Student: What is the target, and where does the binder sit on it?

Tutor: It is a Pseudomonadota protein containing a transcription regulator PadR N-terminal domain. The site spans a helical surface and a neighbouring pair of strands with their connecting loop. All the structures and binding outcomes we discuss are computed predictions, not measurements.

Student: The target sequence is: MKLSNDPEGKCSGPCHRSGQGRRRSRMLDPGMLRYIVLQHIAQHPRHGYELIKLLEQQSGGIYSPSPGMIYPMLAMLEDLGHVSVILEGNKKLYVITEQGQAFLEQNRAMVVAIEERIATRCSEDAQQIREHLHLLRDAVIQRIQASPLVPEQFQRIKKILEEALTEIQTL

The starting minibinder, 70 residues long, is: GSAEERRERIFERLLADPEIFDRLAARLGPEEARRRLREWFEAIAAHVDEGSLYEEARGHARHEVDRLLQ

A model of the two together, with the target as the first chain:
Amino acid sequence: MKLSNDPEGKCSGPCHRSGQGRRRSRMLDPGMLRYIVLQHIAQHPRHGYELIKLLEQQSGGIYSPSPGMIYPMLAMLEDLGHVSVILEGNKKLYVITEQGQAFLEQNRAMVVAIEERIATRCSEDAQQIREHLHLLRDAVIQRIQASPLVPEQFQRIKKILEEALTEIQTL
Amino acid sequence: GSAEERRERIFERLLADPEIFDRLAARLGPEEARRRLREWFEAIAAHVDEGSLYEEARGHARHEVDRLLQ
Repeated sequence: MKLSNDPEGKCSGPCHRSGQGRRRSRMLDPGMLRYIVLQHIAQHPRHGYELIKLLEQQSGGIYSPSPGMIYPMLAMLEDLGHVSVILEGNKKLYVITEQGQAFLEQNRAMVVAIEERIATRCSEDAQQIREHLHLLRDAVIQRIQASPLVPEQFQRIKKILEEALTEIQTL
Repeated sequence: GSAEERRERIFERLLADPEIFDRLAARLGPEEARRRLREWFEAIAAHVDEGSLYEEARGHARHEVDRLLQ
């Protein structure tokens, strides 16, 4: 029975990860990425920067391709005739072509498999993080219930939690 | 001016955008903010014409600002 996900199939919140520098994610290679990019463009004309945002949202924050990956891929898709470009004032929009739609339909199973891969990975990472958060919460609660905290112990726990919050917010 | 000069003026327009540089610099410091904006800008400029370059680069930079503020 495969109906465990909600209808939207997206991973929200707990899958968040900000990636910088050399290692963005191992979830999608460029060959897989172009299917999902083309799928997003098929749903609605998109700016290049919107595709980066959509992929990050779809993966719950654990995959965010760089401009150096997305824009050459869009150029390749245009060269292949799968997308075209229209201008709306100073805004450049990528629009799927008939060839691009045909490519997606011929490869629908791959698109679905990649979407499920993203959803499964995001759910697994989120579950691990939730488990660690529950363990931390339970440890703090058990310590507080076992005996009163002296002021120094209270300040130490508070500082630990504040520092963790700050570090998480800067990821 | 030359194409390089026009592109640089577009980058300076991005640096002057109140929704972008000041917010990014508040989180990263001005040197890192400028370095990251330049990195994104150059990657986009290689594939996007001058007429659309500012809006594409601003869109991506705004996304990065929003991500840092969440």

Trial 1 is W40F, in binder helix 3, where Trp40 rests on the target's Pro67. Would the variant be preferred over the starting design, our first reference?

Tutor: No, the reference is predicted to bind far better. The variant has no reliable placement on the target, so its contacts are unknown. Proline packs well against aromatic faces, and the smaller phenyl ring probably cannot replace the broad indole.

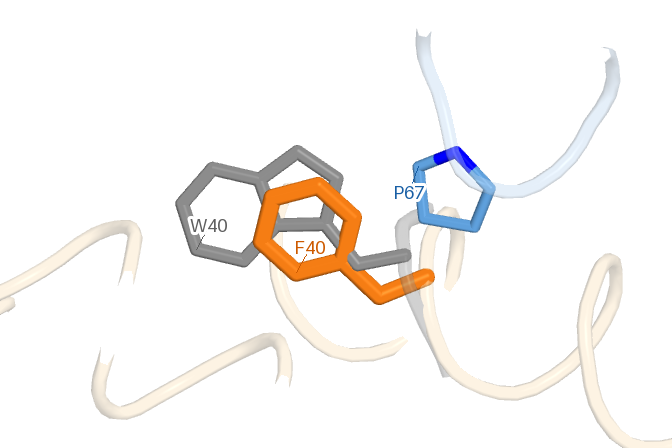
W40F beside target Pro67, with the old side chain in gray, the new one in orange and the target residue in blue. Only one of the repeated predictions is pictured each time, with dashes for its possible hydrogen bonds; the text counts only contacts that most of the models share.

Student: Trial 2 is H63Y, in helix 4. His63 lies against target Lys53 and hydrogen-bonds to target Glu56. How does this compare with the reference?

Tutor: It probably outperforms it, and becomes the new reference. Tyr63 packs against the target's Ile52, Lys53 and Glu56, and hydrogen-bonds to that glutamate and to target Ser64. The longer side chain seems to cover more surface while bringing a hydroxyl to polar partners.

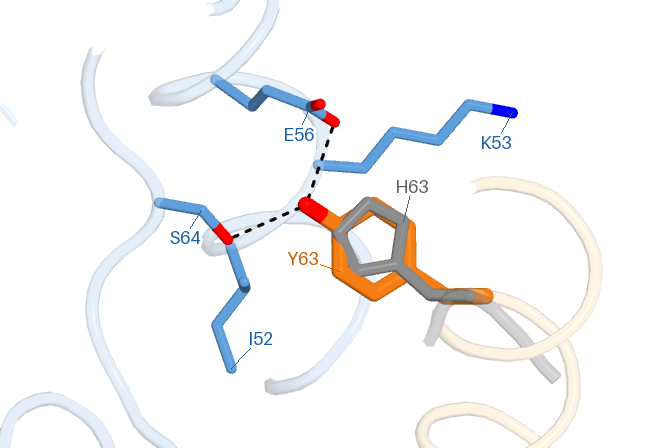
H63Y with target Ile52, Lys53, Glu56 and Ser64.

Student: Trial 3 is E55A, in helix 4, where Glu55 touches Asn90 in the target's loop. Is it likely to gain or lose affinity?

Tutor: Likely to lose it, so Glu55 stays. Ala55 touches target Asn90 and Lys91, and the binder gains two hydrogen bonds to the target's backbone, though Tyr63 stops packing against target Glu56. The contacts alone hardly explain the loss; removing a negative charge near Lys91 may matter.

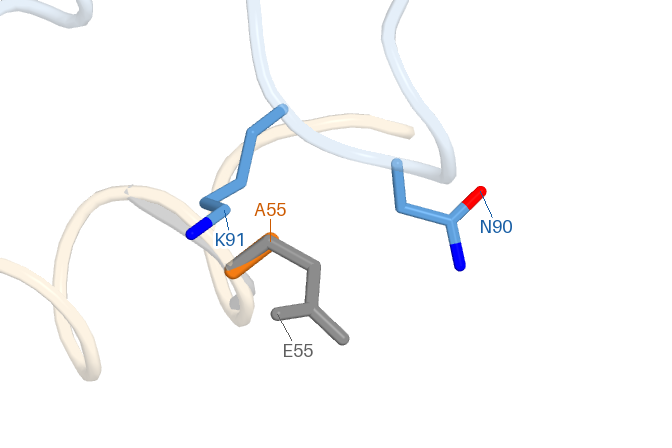
E55A with target Asn90 and Lys91, the old binder overlaid on the new pose.

Student: Trial 4 is G51H. Gly51, at the start of helix 4, only grazes target Asn90. Does the change improve complementarity?

Tutor: Yes, predicted binding improves, and G51H joins H63Y in the reference. His51 lies against Asn90, while binder Ser52 and Glu56 gain hydrogen bonds to the backbones of target Asn90 and Tyr49, respectively. A side chain here may help seat the helix against the loop.

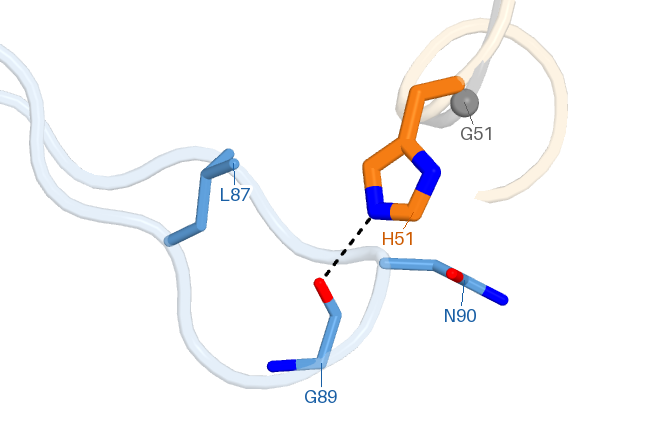
G51H with target Leu87, Gly89 and Asn90.

Student: Trial 5 is G59Y. Gly59, midway along helix 4, just brushes target Tyr49. Does the variant retain, exceed or fall short of the reference's binding?

Tutor: It is predicted to fall far short, and is dropped. No dependable bound arrangement emerges. There is probably too little room between the helix and the target for a ring.

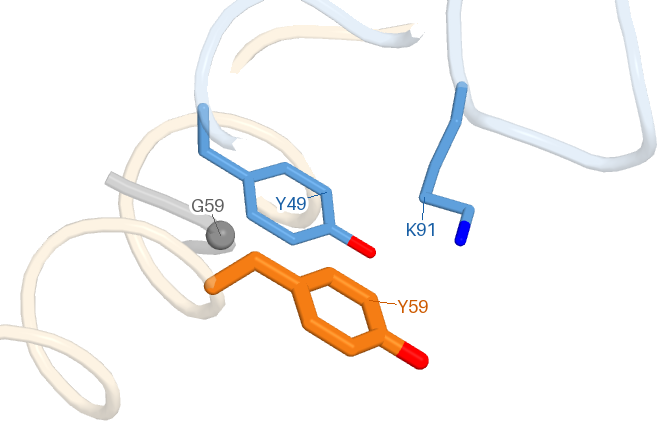
G59Y with target Tyr49 and Lys91.

Student: Trial 6 is I44N, in helix 3, where Ile44 leans on target Tyr71. Would this variant be preferred?

Tutor: No, the reference is expected to bind far better, and the variant cannot be placed with confidence. A polar amide is probably a poor substitute for hydrocarbon against that aromatic ring.

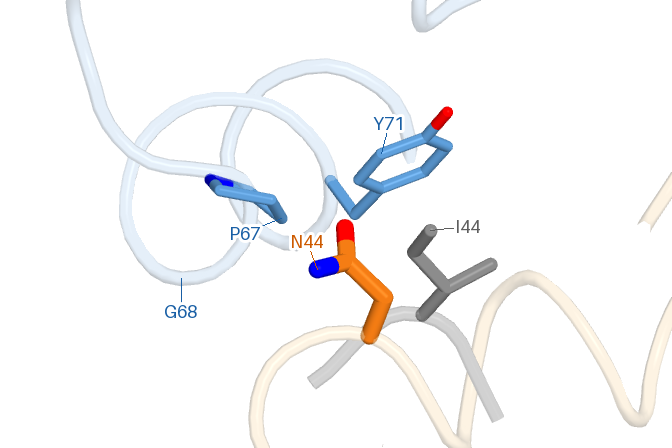
I44N overlaid on the earlier design's pose, with target Pro67, Gly68 and Tyr71.

Student: Trial 7 is R36Y. Arg36, in helix 3, has no consistent contact with the target. How does the change affect the binder?

Tutor: It probably underperforms the reference by a wide margin, so Arg36 stays. Tyr36 finds no steady partner on the target either, leaving the result unexplained by contacts. An effect on the binder's own fold is possible.

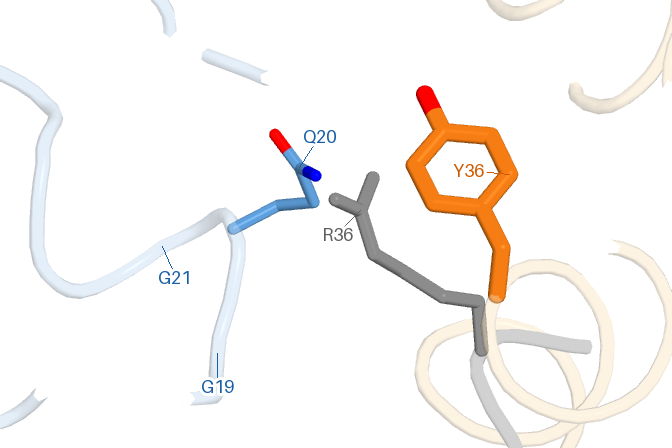
R36Y with target Gly19, Gln20 and Gly21.

Student: Trial 8 is E55D. In the current reference, Glu55 touches target Asn90 and Lys91. Should affinity rise or fall?

Tutor: It is likely to fall, so the reference stands. Asp55 keeps both contacts and adds a hydrogen bond to Asn90. However, binder Glu56 loses its packing against target Tyr49 and its hydrogen bonds to the backbones of target Gly48 and Tyr49, gaining one to the backbone of target Lys92. Charge alone seems insufficient; glutamate's reach and greater helix preference may count too.

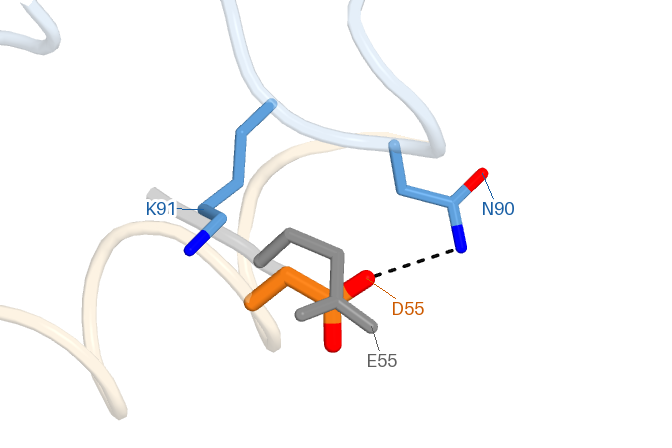
E55D with target Asn90 and Lys91.

Student: Trial 9 is G59A, at the binder glycine that skims target Tyr49. Does it improve the fit?

Tutor: Yes, modelled binding improves, and the reference now carries G59A too. Ala59 nestles against target Tyr49 and Lys91. Binder Glu56 gains packing against Lys91 and a hydrogen bond to the backbone of target Lys92, and the backbone of binder His47 also bonds to Lys92. In exchange, His51 loses its packing against target Asn90, Ser52 its bond to that residue's backbone, and binder Glu56 its bond to target Gly48. A methyl group plausibly fills a space too tight for tyrosine while steadying the helix.

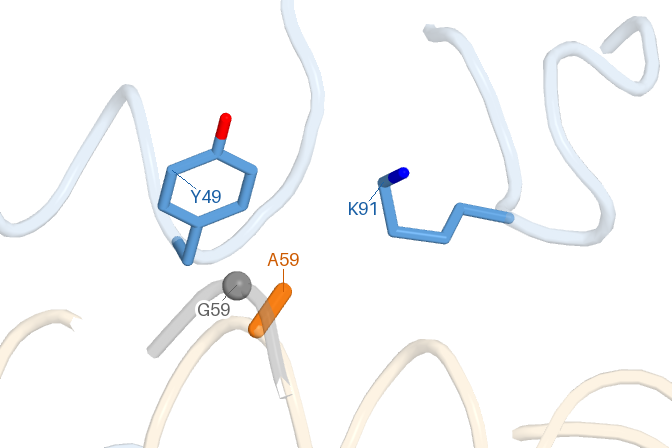
G59A with target Tyr49 and Lys91.

Student: Trial 10 is W40V, with Trp40 still resting on target Pro67. Does it retain, exceed or fall short of the reference's binding?

Tutor: It falls far short in the prediction, so Trp40 stays. Val40 makes no lasting target contact. Binder Ser52 and His60 gain contacts, but Ile44 loses target Tyr71, His47 its bond to target Lys92, and Tyr63 its packing against target Ile52. Together with W40F, this suggests that the large indole helps position the whole interface.

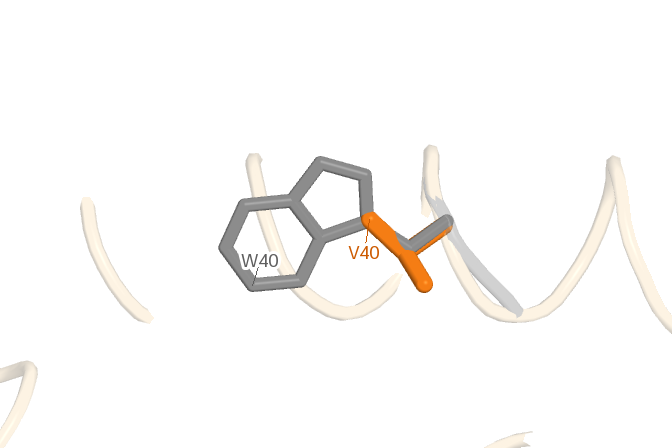
W40V, the old binder overlaid on the new pose, with no target residue near enough to draw.

Student: Trial 11 is S52T. Ser52, early in helix 4, now only brushes target Leu87 and Asn90. Would the variant be preferred?

Tutor: No, neither is predicted to bind appreciably better, and Ser52 is kept. Thr52 packs against target Asn90 and Lys91, but that extra contact apparently brings little net benefit.

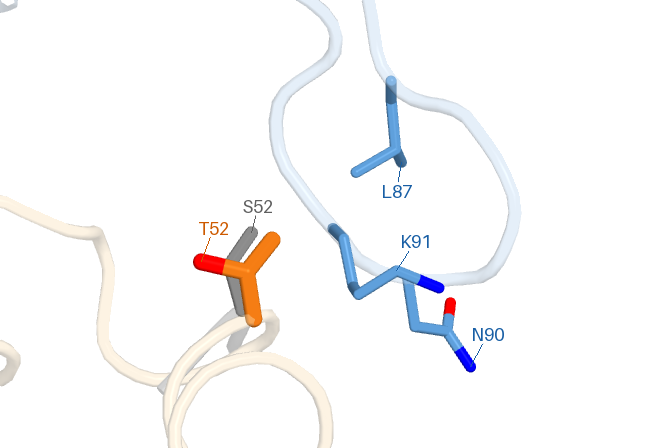
S52T with target Leu87, Asn90 and Lys91.

Student: Trial 12 is I44L. Ile44 currently sits against target Pro67 and Tyr71. How does leucine compare?

Tutor: It probably underperforms the reference badly, and yields no trustworthy bound structure. Since leucine and asparagine both fare poorly, the position seems to need isoleucine's branching pattern as well as its nonpolar character.

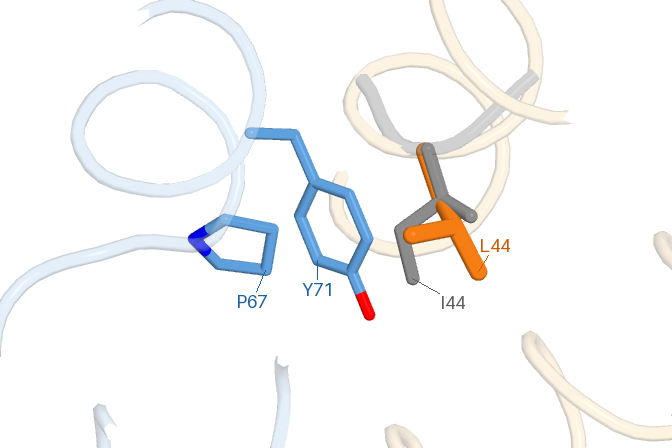
I44L overlaid on the earlier design's pose, with target Pro67 and Tyr71.

Student: Trial 13 is E55S, replacing the glutamate that lies against target Asn90 and Lys91. Is a gain or loss of affinity likely?

Tutor: A large loss is predicted, with no reliable placement, so the change is dropped. Alanine favors a helix and aspartate keeps the charge, whereas serine does neither, which may explain the steeper fall. All three lack glutamate's reach.

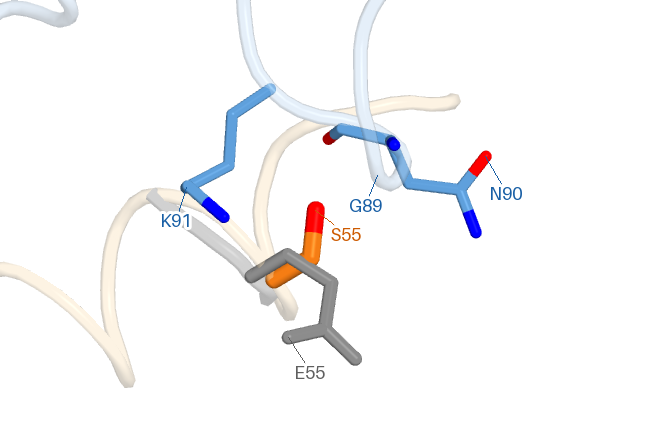
E55S overlaid on the earlier design's pose, with target Gly89, Asn90 and Lys91.

Student: Trial 14 is H47D, in helix 3. His47 packs against target Tyr71 and Pro72, and its backbone hydrogen-bonds to target Lys92. Does aspartate improve complementarity?

Tutor: No, computed binding worsens sharply, and the reference stands. The variant's position on the target is uncertain. A short, charged side chain probably suits that tyrosine and proline surface much less than a flat ring does.

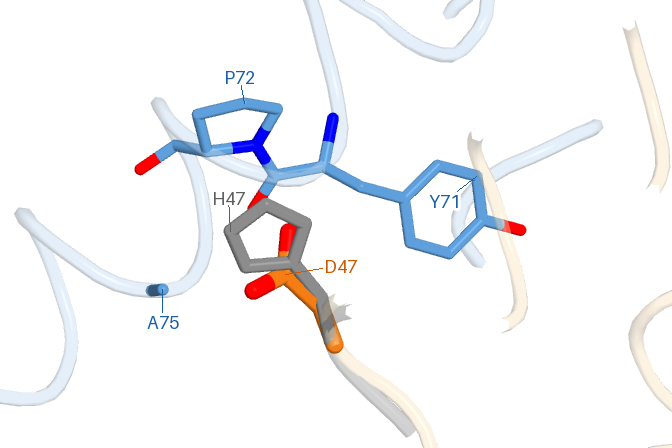
H47D overlaid on the earlier design's pose, with target Tyr71, Pro72 and Ala75.

Student: Trial 15 is H47L, replacing the same histidine beside target Tyr71 and Pro72. Does it match, exceed or fall short of the reference?

Tutor: It is expected to fall far short, again without a dependable bound structure. Hydrophobicity alone appears inadequate. Histidine's flat shape or its polar nitrogens may matter, but these two changes cannot tell us which.

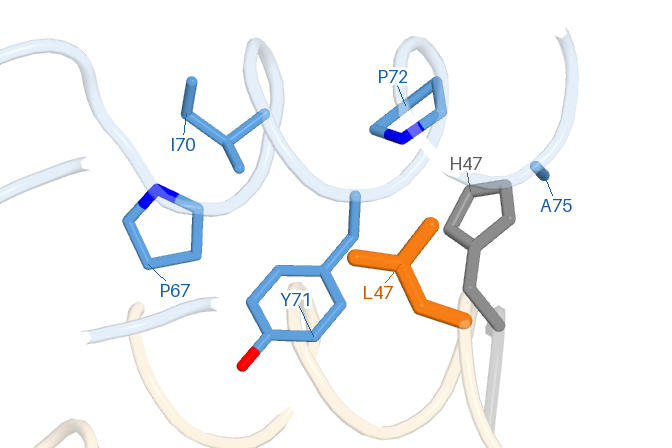
H47L overlaid on the earlier design's pose, with target Pro67, Ile70, Tyr71, Pro72 and Ala75.

Student: Which design is best overall?

Tutor: The one carrying H63Y, G51H and G59A. It is predicted to bind far better than the start, with a confidently modelled interface.

Its sequence is: GSAEERRERIFERLLADPEIFDRLAARLGPEEARRRLREWFEAIAAHVDEHSLYEEARAHARYEVDRLLQ

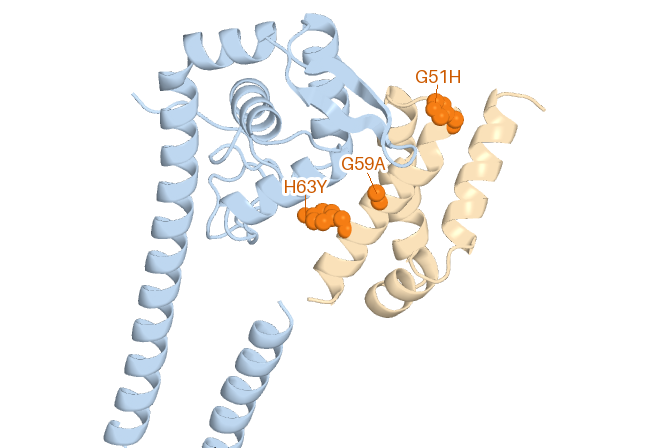
The final complex, with the target in pale blue, the binder in pale orange and the changed side chains His51, Ala59 and Tyr63 as orange spheres.

Student: So what does this target want from a binder?

Tutor: On helix 3, the predictions favor closely matched shapes over the target's Pro67, Tyr71 and Pro72: a broad indole at Trp40, a beta-branched hydrocarbon at Ile44 and a polar ring at His47. Binder Ala43 and the loop residue Val48 add packing, though neither is varied here.

On helix 4, they favor His51 over glycine beside target Leu87, the long, acidic Glu55 beside target Asn90 and Lys91, and the small Ala59 against target Tyr49 and Lys91. Tyr63 supplies a ring for target Ile52 and Lys53, and hydrogen bonds to target Glu56 and Ser64. The binder's own Glu56, His60 and Arg67 also make contacts but remain untested, while position 52 accepts serine or threonine.

The predictions argue against shrinking Trp40 or Glu55, putting a bulky ring at position 59, or replacing Ile44 or His47 with leucine or a short polar side chain. They also favor Arg36 over tyrosine, so a binder residue without steady target contacts is not necessarily free to change.